# Designing a minibinder for a DUF302 domain-containing protein

Our target is a DUF302 domain-containing protein from Hymenobacter coccineus.

Target sequence: MGLLHTTAADLPHFVLAHAKVMAMVVRAESAAGARLRPVFEQFATNRAYAGITFVWLPAADAAPAGPLLTAPFFCTFAQGQLVYSDTLTTEQQVRGVLHALHAHG

Starting design: MSREEFLKGLSPERRRSMLEFLRVADELDGMSAEEVYRLAMEGDADDADLYFRIYLDMLVSREFRKLRKKKQ

In silico complex, binder last:
């Protein structure tokens, strides 16, 4: 399927339409996000994970206080429900969560 | 697979981090998704990512409830 671009407003529709969804939320200035984006794309094109829908979305583009640059965070959904959400900074961490989602259910 | 079973597949550190997320989400129970979004956008930047993750969960839950109401 490949890595799909979405928004916060559209994310619920992906989650309701697919049995397993893994979402990467990135900020434009995140060095870890830039590093992990190609890794996440590689996972999204790997046929071993064909049962998982991979999406990415930008964090909010603007806030009055200006958000701190943070590592990307990830949300996993199964059967329409959030099962995990965390800030992850390494490929190993992302792969561990992906493996747990893949084995879910 | 329940959330508890999913969390067992994670390292102790990742499990603890998710349990903290859930505790904060429980503390915000009763707020609208829009109020939590405002916290994420207008509040302390240190907590912005946490509130935005909770906001996303609230949006998904709301759409799921709408789907079930339409089938009733």
């Amino acid at each position: 399927m490949g890595l799909l671009h979405t928004t916060a407003a559209d994310l619920p529709h992906f989650v309701l339409a697919h049995a397993k969804v893994m979402a990467m939320v990135v900020r434009a200035e995140s060095a870890a996000g830039a590093r992990l984006r190609p890794v996440f794309e590689q996972f999204a094109t790997n046929r071993a994970y064909a049962g998982i829908t991979f999406v990415w979305l930008p964090a909010a583009d603007a806030a009055p206080a200006g958000p701190l640059l943070t590592a990307p965070f990830f949300c996993t959904f199964a059967q329409g429900q959030l099962v995990y959400s965390d800030t992850l900074t390494t490929e190993q961490q992302v792969r561990g969560v992906l493996h747990a989602l893949h084995a879910h259910g | 697979m329940s959330r508890e079973e999913f969390l067992k597949g994670l390292s102790p550190e990742r499990r603890r981090s998710m349990l903290e997320f859930l505790r904060v989400a429980d503390e915000l129970d009763g707020m609208s998704a829009e109020e939590v979004y405002r916290l994420a956008m207008e509040g302390d930047a240190d907590d912005a990512d946490l509130y935005f993750r909770i906001y996303l969960d609230m949006l998904v839950s709301r759409e799921f409830r709408k789907l079930r109401k339409k089938k009733q």

Every structure and outcome we discuss is computed, plausible but never measured.

## 1. Met41→Arg

We build Met41→Arg from the starting design, our first reference, and it is predicted to be the stronger binder. In the binder's third helix, methionine rests on the target's loop residues Ala60 and Ala63. Arginine instead makes a backbone-to-backbone hydrogen bond with that Ala63, so the benefit may lie in how the chain settles. This becomes the reference.

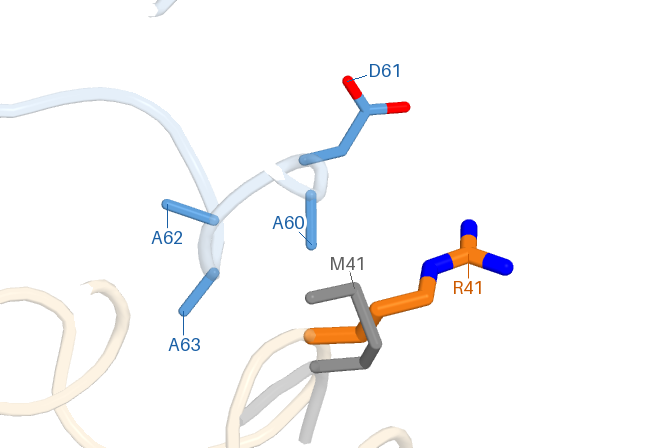
Met41→Arg near target residues Ala60 to Ala63, with the old side chain gray, the new one orange and the target blue. Dashes in these pictures mark polar contacts in a single prediction; some don't hold up in repeat predictions, and the text doesn't count them.

## 2. Glu63→Trp

Glu63→Trp: a worse binder, by prediction. In the binder's fourth helix, glutamate lies against the target's Pro12 and Leu16. Tryptophan trades Leu16 for Ala8, and the binder shifts, perhaps to accommodate the bulky ring. We keep glutamate.

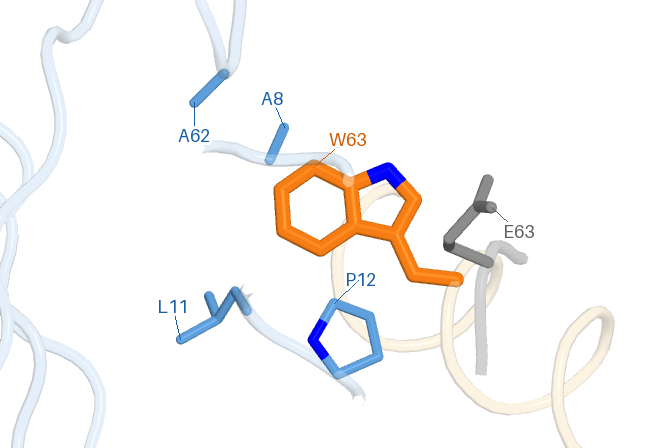
Glu63→Trp near the target's Ala8, Leu11 and Pro12, with the old binder overlaid on the new pose.

## 3. Ser2→Glu

With Ser2→Glu, the binder should hold the target more avidly than the reference. Serine, in the first helix, only grazes the target's His104. The longer glutamate hydrogen-bonds to it and reaches the target's Gln79, apparently outweighing the His104 contacts that binder Met1 loses. We carry it forward.

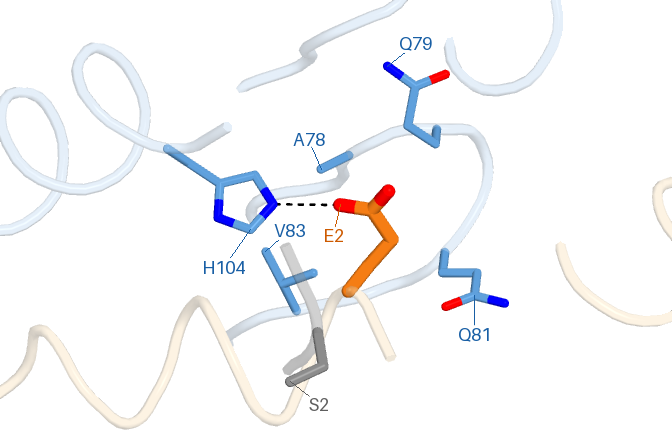
Ser2→Glu beside the target's Gln79 and His104.

## 4. Phe21→Leu

Next comes Phe21→Leu, modelled as the weaker binder. From the second helix, phenylalanine covers Leu82 on a target strand. Leucine, probably too short, merely brushes the target's Ser85, and the binder moves. Phenylalanine stays.

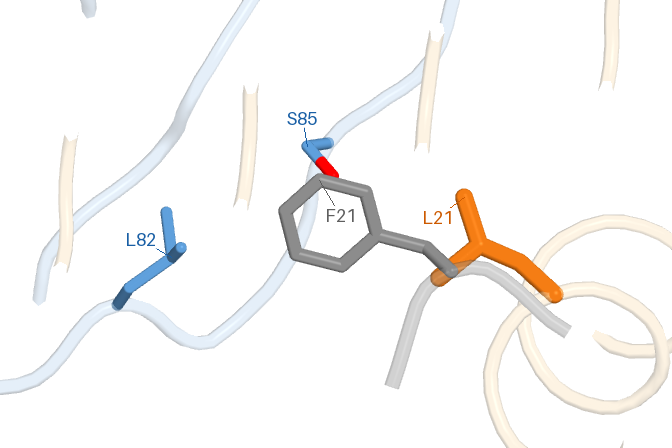
Phe21→Leu beside the target's Leu82 and Ser85.

## 5. Arg3→Trp

Arg3→Trp: a far worse binder in the prediction. Both side chains lie against the target's Val83, but only arginine hydrogen-bonds to the backbone of neighbouring Leu82. That bond likely helps fasten the first helix, and we retain arginine.

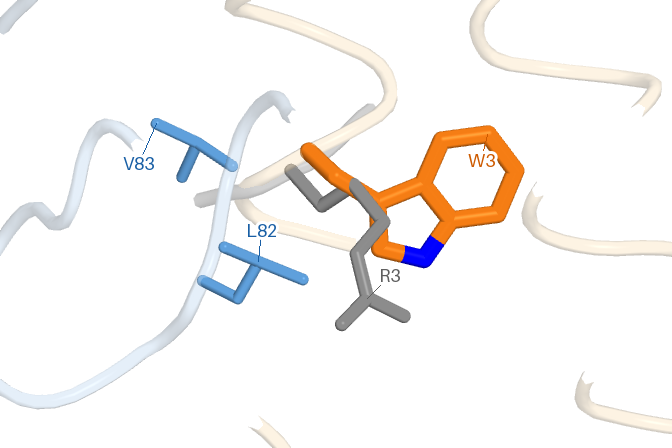
Arg3→Trp beside the target's Leu82 and Val83.

## 6. Ala45→Ile + Leu56→Ile

The binder with Ala45→Ile + Leu56→Ile is expected to bind far less avidly than the reference. Both positions sit in the fourth helix, where alanine skims the target's Ala63 and leucine nestles against its Ala8, Leu11 and Leu57. The variant has no reliable placement, so we cannot read new contacts or divide the blame. We drop both mutations.

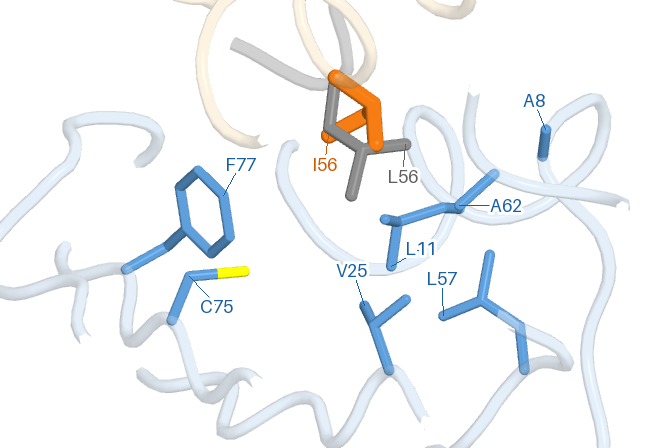
Leu56→Ile among the target's Ala8, Leu11 and Leu57.

## 7. Phe6→Gln

Now take Phe6→Gln, predicted to be much the weaker binder. From the first helix, phenylalanine fills a largely hydrophobic site formed by the target's Val83, Tyr84, Ala100, Leu101 and His104. With polar glutamine, no trustworthy pose emerges, suggesting that the ring is an anchor. It stays.

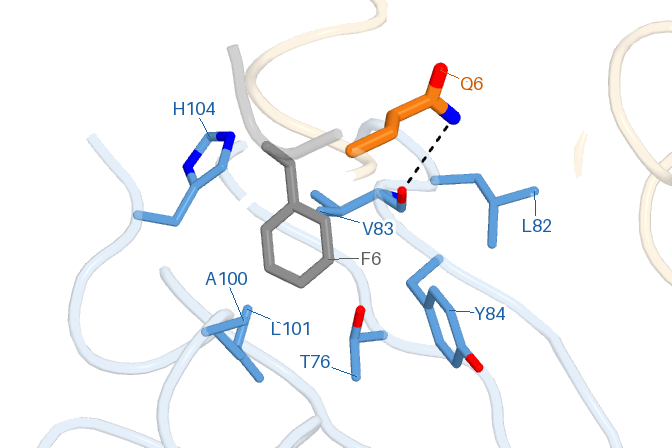
Phe6→Gln among the target's Val83, Tyr84, Ala100, Leu101 and His104.

## 8. Leu56→Ile

Leu56→Ile alone: a far worse predicted binder. Leucine's packing against the target's Ala8, Leu11 and Leu57 gives way to glancing contact with its Leu11 and Phe77. Isoleucine is just as hydrophobic but branches nearer the backbone, so shape seems to matter. This mutation could account for round 6 by itself, and we keep leucine.

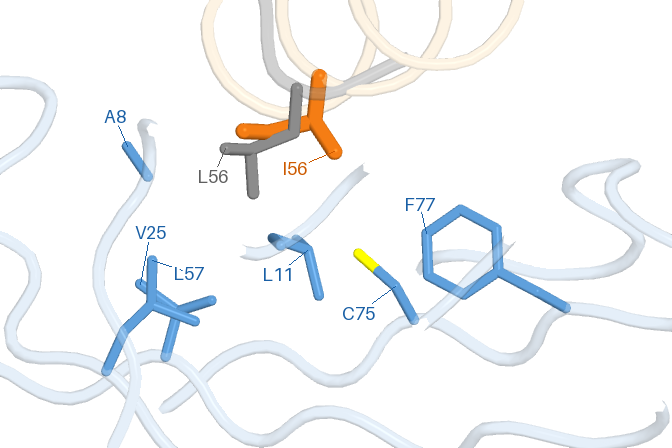
Leu56→Ile near the target's Ala8, Leu11, Leu57 and Phe77.

## 9. Gly9→Lys

The Gly9→Lys binder should bind more avidly than the reference. Glycine, in the first helix, has no consistent contact, whereas lysine lies along the target's helical Ala100 and Ala103. Its hydrocarbon stem probably covers these small residues, and it may also steady the binder's helix. This is our new reference.

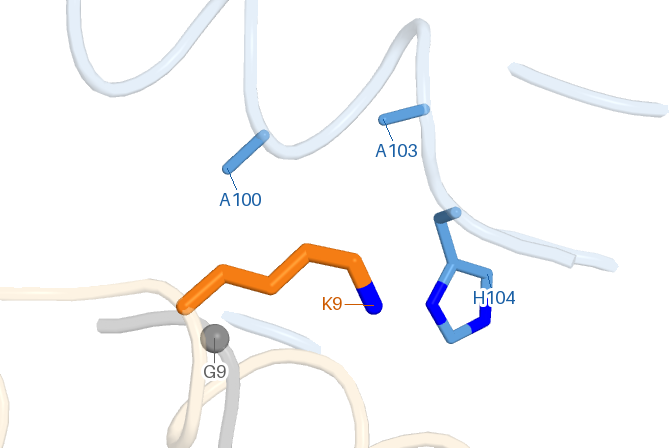
Gly9→Lys beside the target's Ala100, Ala103 and His104.

## 10. Phe64→Tyr

We make Phe64→Tyr from that reference, and it is predicted to be neither stronger nor weaker. In the fourth helix, either ring meets the target's Leu16 and Gly80. Tyrosine adds packing and a hydrogen bond with the target's Gln81, perhaps only replacing a bond to water. The reference stands.

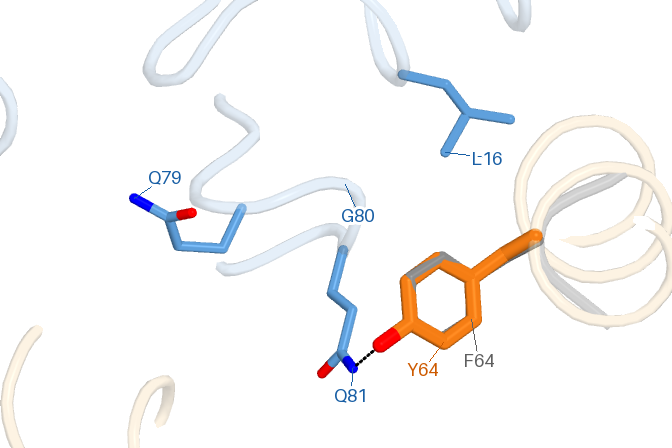
Phe64→Tyr beside the target's Leu16, Gly80 and Gln81.

## 11. Gly43→Ala

Gly43→Ala: a much worse binder, as modelled. Neither residue makes lasting target contact from this binder loop, yet the pose changes and binder Asp49 loses its salt bridge to the target's Arg27. The loop may need a backbone shape that glycine adopts more easily. We keep glycine.

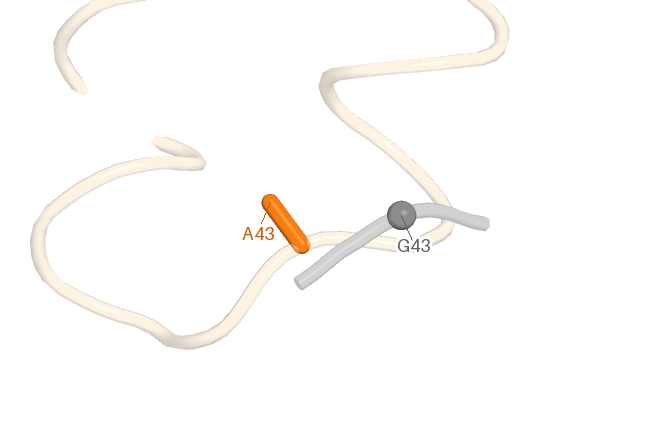
Gly43→Ala, with the old binder overlaid on the new pose and no target residue close enough to draw.

## 12. Arg41→Met

With Arg41→Met, which undoes round 1, the binder should bind far less avidly than the reference. By now arginine only skims the target's Ala60 and Ala63, and methionine makes no dependable contact. Binder Asp49 again loses its salt bridge, hinting at an indirect effect, since the local contacts hardly explain so large a drop. Arginine remains.

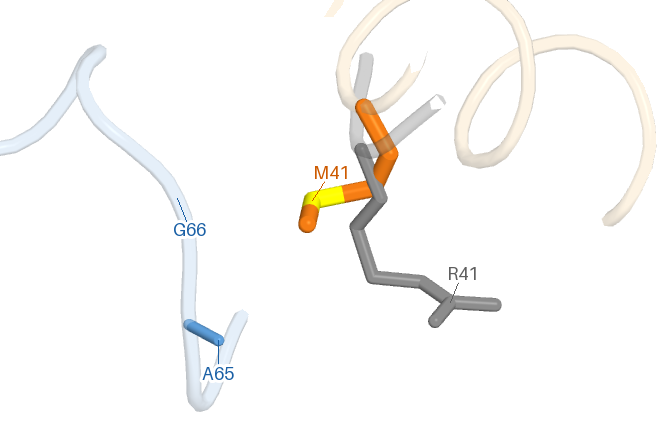
Arg41→Met near the target's Ala65 and Gly66, with the old binder overlaid on the new pose.

## 13. Asp49→Thr

The Asp49→Thr variant is computed to be the weaker binder. Aspartate, in the fourth helix, pairs with the target's Arg27 and touches its Thr70 and Phe73. Neutral threonine keeps only Phe73, so the missing charge pair is the likely cost. We stay with aspartate.

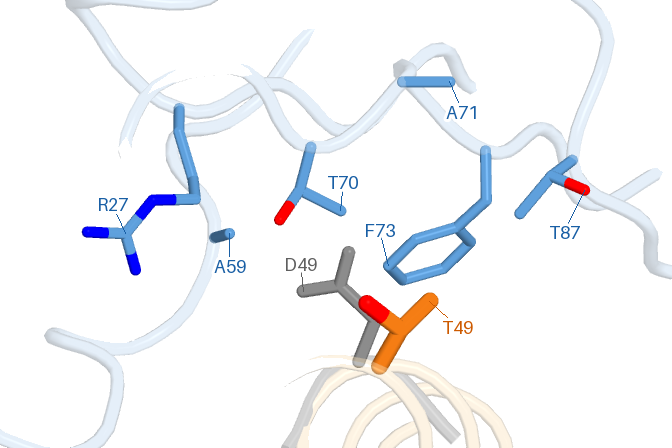
Asp49→Thr near the target's Arg27, Thr70 and Phe73.

## 14. Arg41→Trp

Arg41→Trp: a far worse binder, by prediction. Tryptophan exchanges arginine's faint contacts for packing on the target's Ala65, while binder Phe52 and Leu56 lose some of their partners. Arginine thus beats both hydrophobic alternatives, possibly by helping to seat the neighbouring helix, and we keep it.

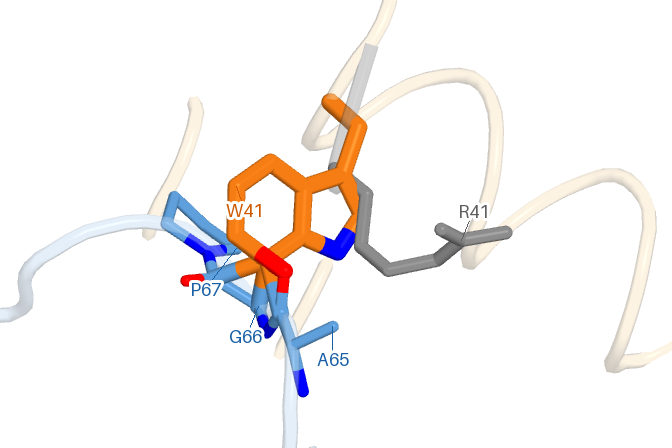
Arg41→Trp near the target's Ala65, Gly66 and Pro67, with the old binder overlaid on the new pose.

## 15. Phe52→Ala

The binder with Phe52→Ala should bind much less avidly than the reference. From the fourth helix, phenylalanine spans the target's Ala8, Val25, Ala59, Ala60 and Phe73. Alanine cannot fill that space, which probably explains why the binder slides, leaving it just grazing the target's Leu68 and Leu69. We retain the ring.

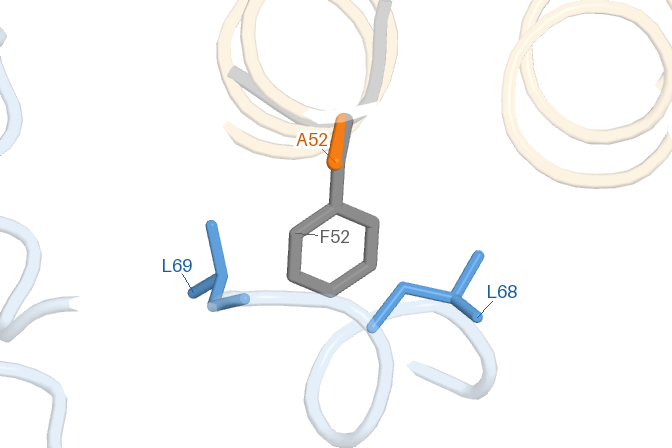
Phe52→Ala near the target's Leu68 and Leu69, with the old binder overlaid on the new pose.

## 16. Ser17→Arg + Phe64→Tyr

We build Ser17→Arg + Phe64→Tyr from the reference, and it is the stronger predicted binder. In the second helix, serine's hydrogen bond to the target's Asp86 becomes a salt bridge with added packing. Tyrosine again bonds to the target's Gln81. Since tyrosine alone made no real difference in round 10, arginine is the likelier contributor, though the two may cooperate. Both enter the reference.

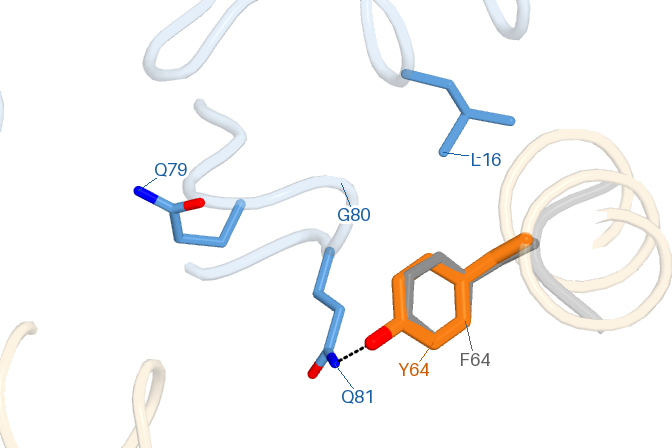
Phe64→Tyr beside the target's Leu16, Gly80 and Gln81.

## 17. Leu67→Arg

Leu67→Arg: essentially no change in predicted binding. Both side chains reach the target's Leu16 from the fourth helix. Arginine adds a hydrogen bond to the target's His13, while binder Ala45 loses touch with target Ala65, and these effects may cancel. We keep leucine.

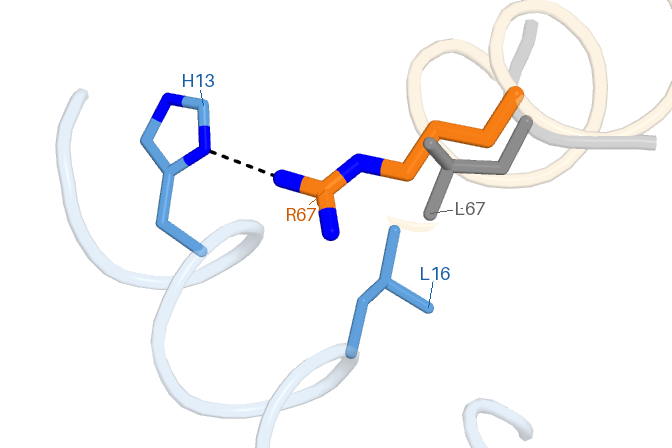
Leu67→Arg beside the target's His13 and Leu16.

## 18. Glu63→Ala

With Glu63→Ala, the binder is expected to bind far less avidly than the reference. Alanine still touches the target's Pro12 but misses its Leu16, and binder Phe52 loses contacts too. Tryptophan also gave up Leu16, so glutamate's flexible stem may have the reach to span both target residues. Glutamate stays.

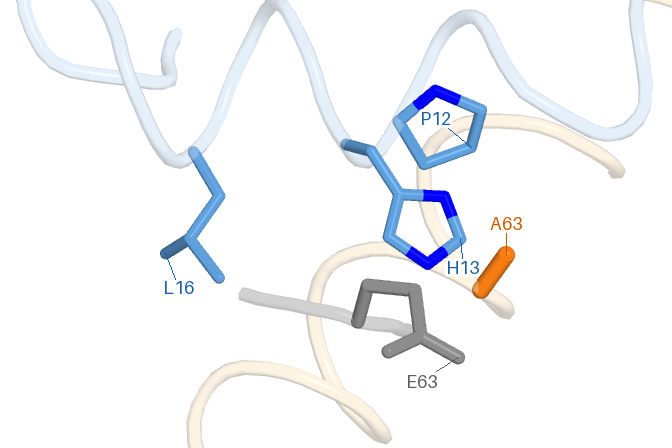
Glu63→Ala beside the target's Pro12, His13 and Leu16.

## What this target asks of a binder

Our best design comes from round 16 and carries Ser2→Glu + Gly9→Lys + Ser17→Arg + Met41→Arg + Phe64→Tyr. It is predicted to bind far better than the starting design, with a confidently modelled interface.

Final design: MEREEFLKKLSPERRRRMLEFLRVADELDGMSAEEVYRLAREGDADDADLYFRIYLDMLVSREYRKLRKKKQ

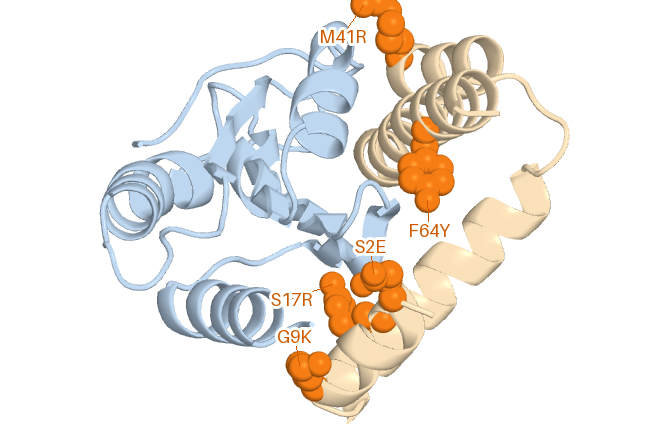
The final complex, with the target pale blue, the binder pale orange and the side chains changed from the start as orange spheres.

The predictions favor well-fitted hydrophobic anchors. The binder's Phe6 fills the site around the target's Tyr84 and Leu101, its Phe21 covers target Leu82, and its Phe52 and Leu56 occupy the surface around target Ala8, Leu11 and Phe73.

Around these, they favor polar side chains with specific partners: binder Asp49 with target Arg27, binder Arg3 with the backbone of target Leu82, binder Glu2 with target His104 and, probably, binder Arg17 with target Asp86. The binder's Lys9 and Glu63 appear to contribute by laying long side chains against target helices. Its positions 64 and 67 are more tolerant, and an extra hydrogen bond at either brings no clear gain alone.

Finally, the predictions argue against shrinking the anchors, changing the branching at binder position 56, or placing tryptophan at 3, 41 or 63. They also favor preserving the binder's Arg41 and Gly43, which seem to matter despite hardly touching the target.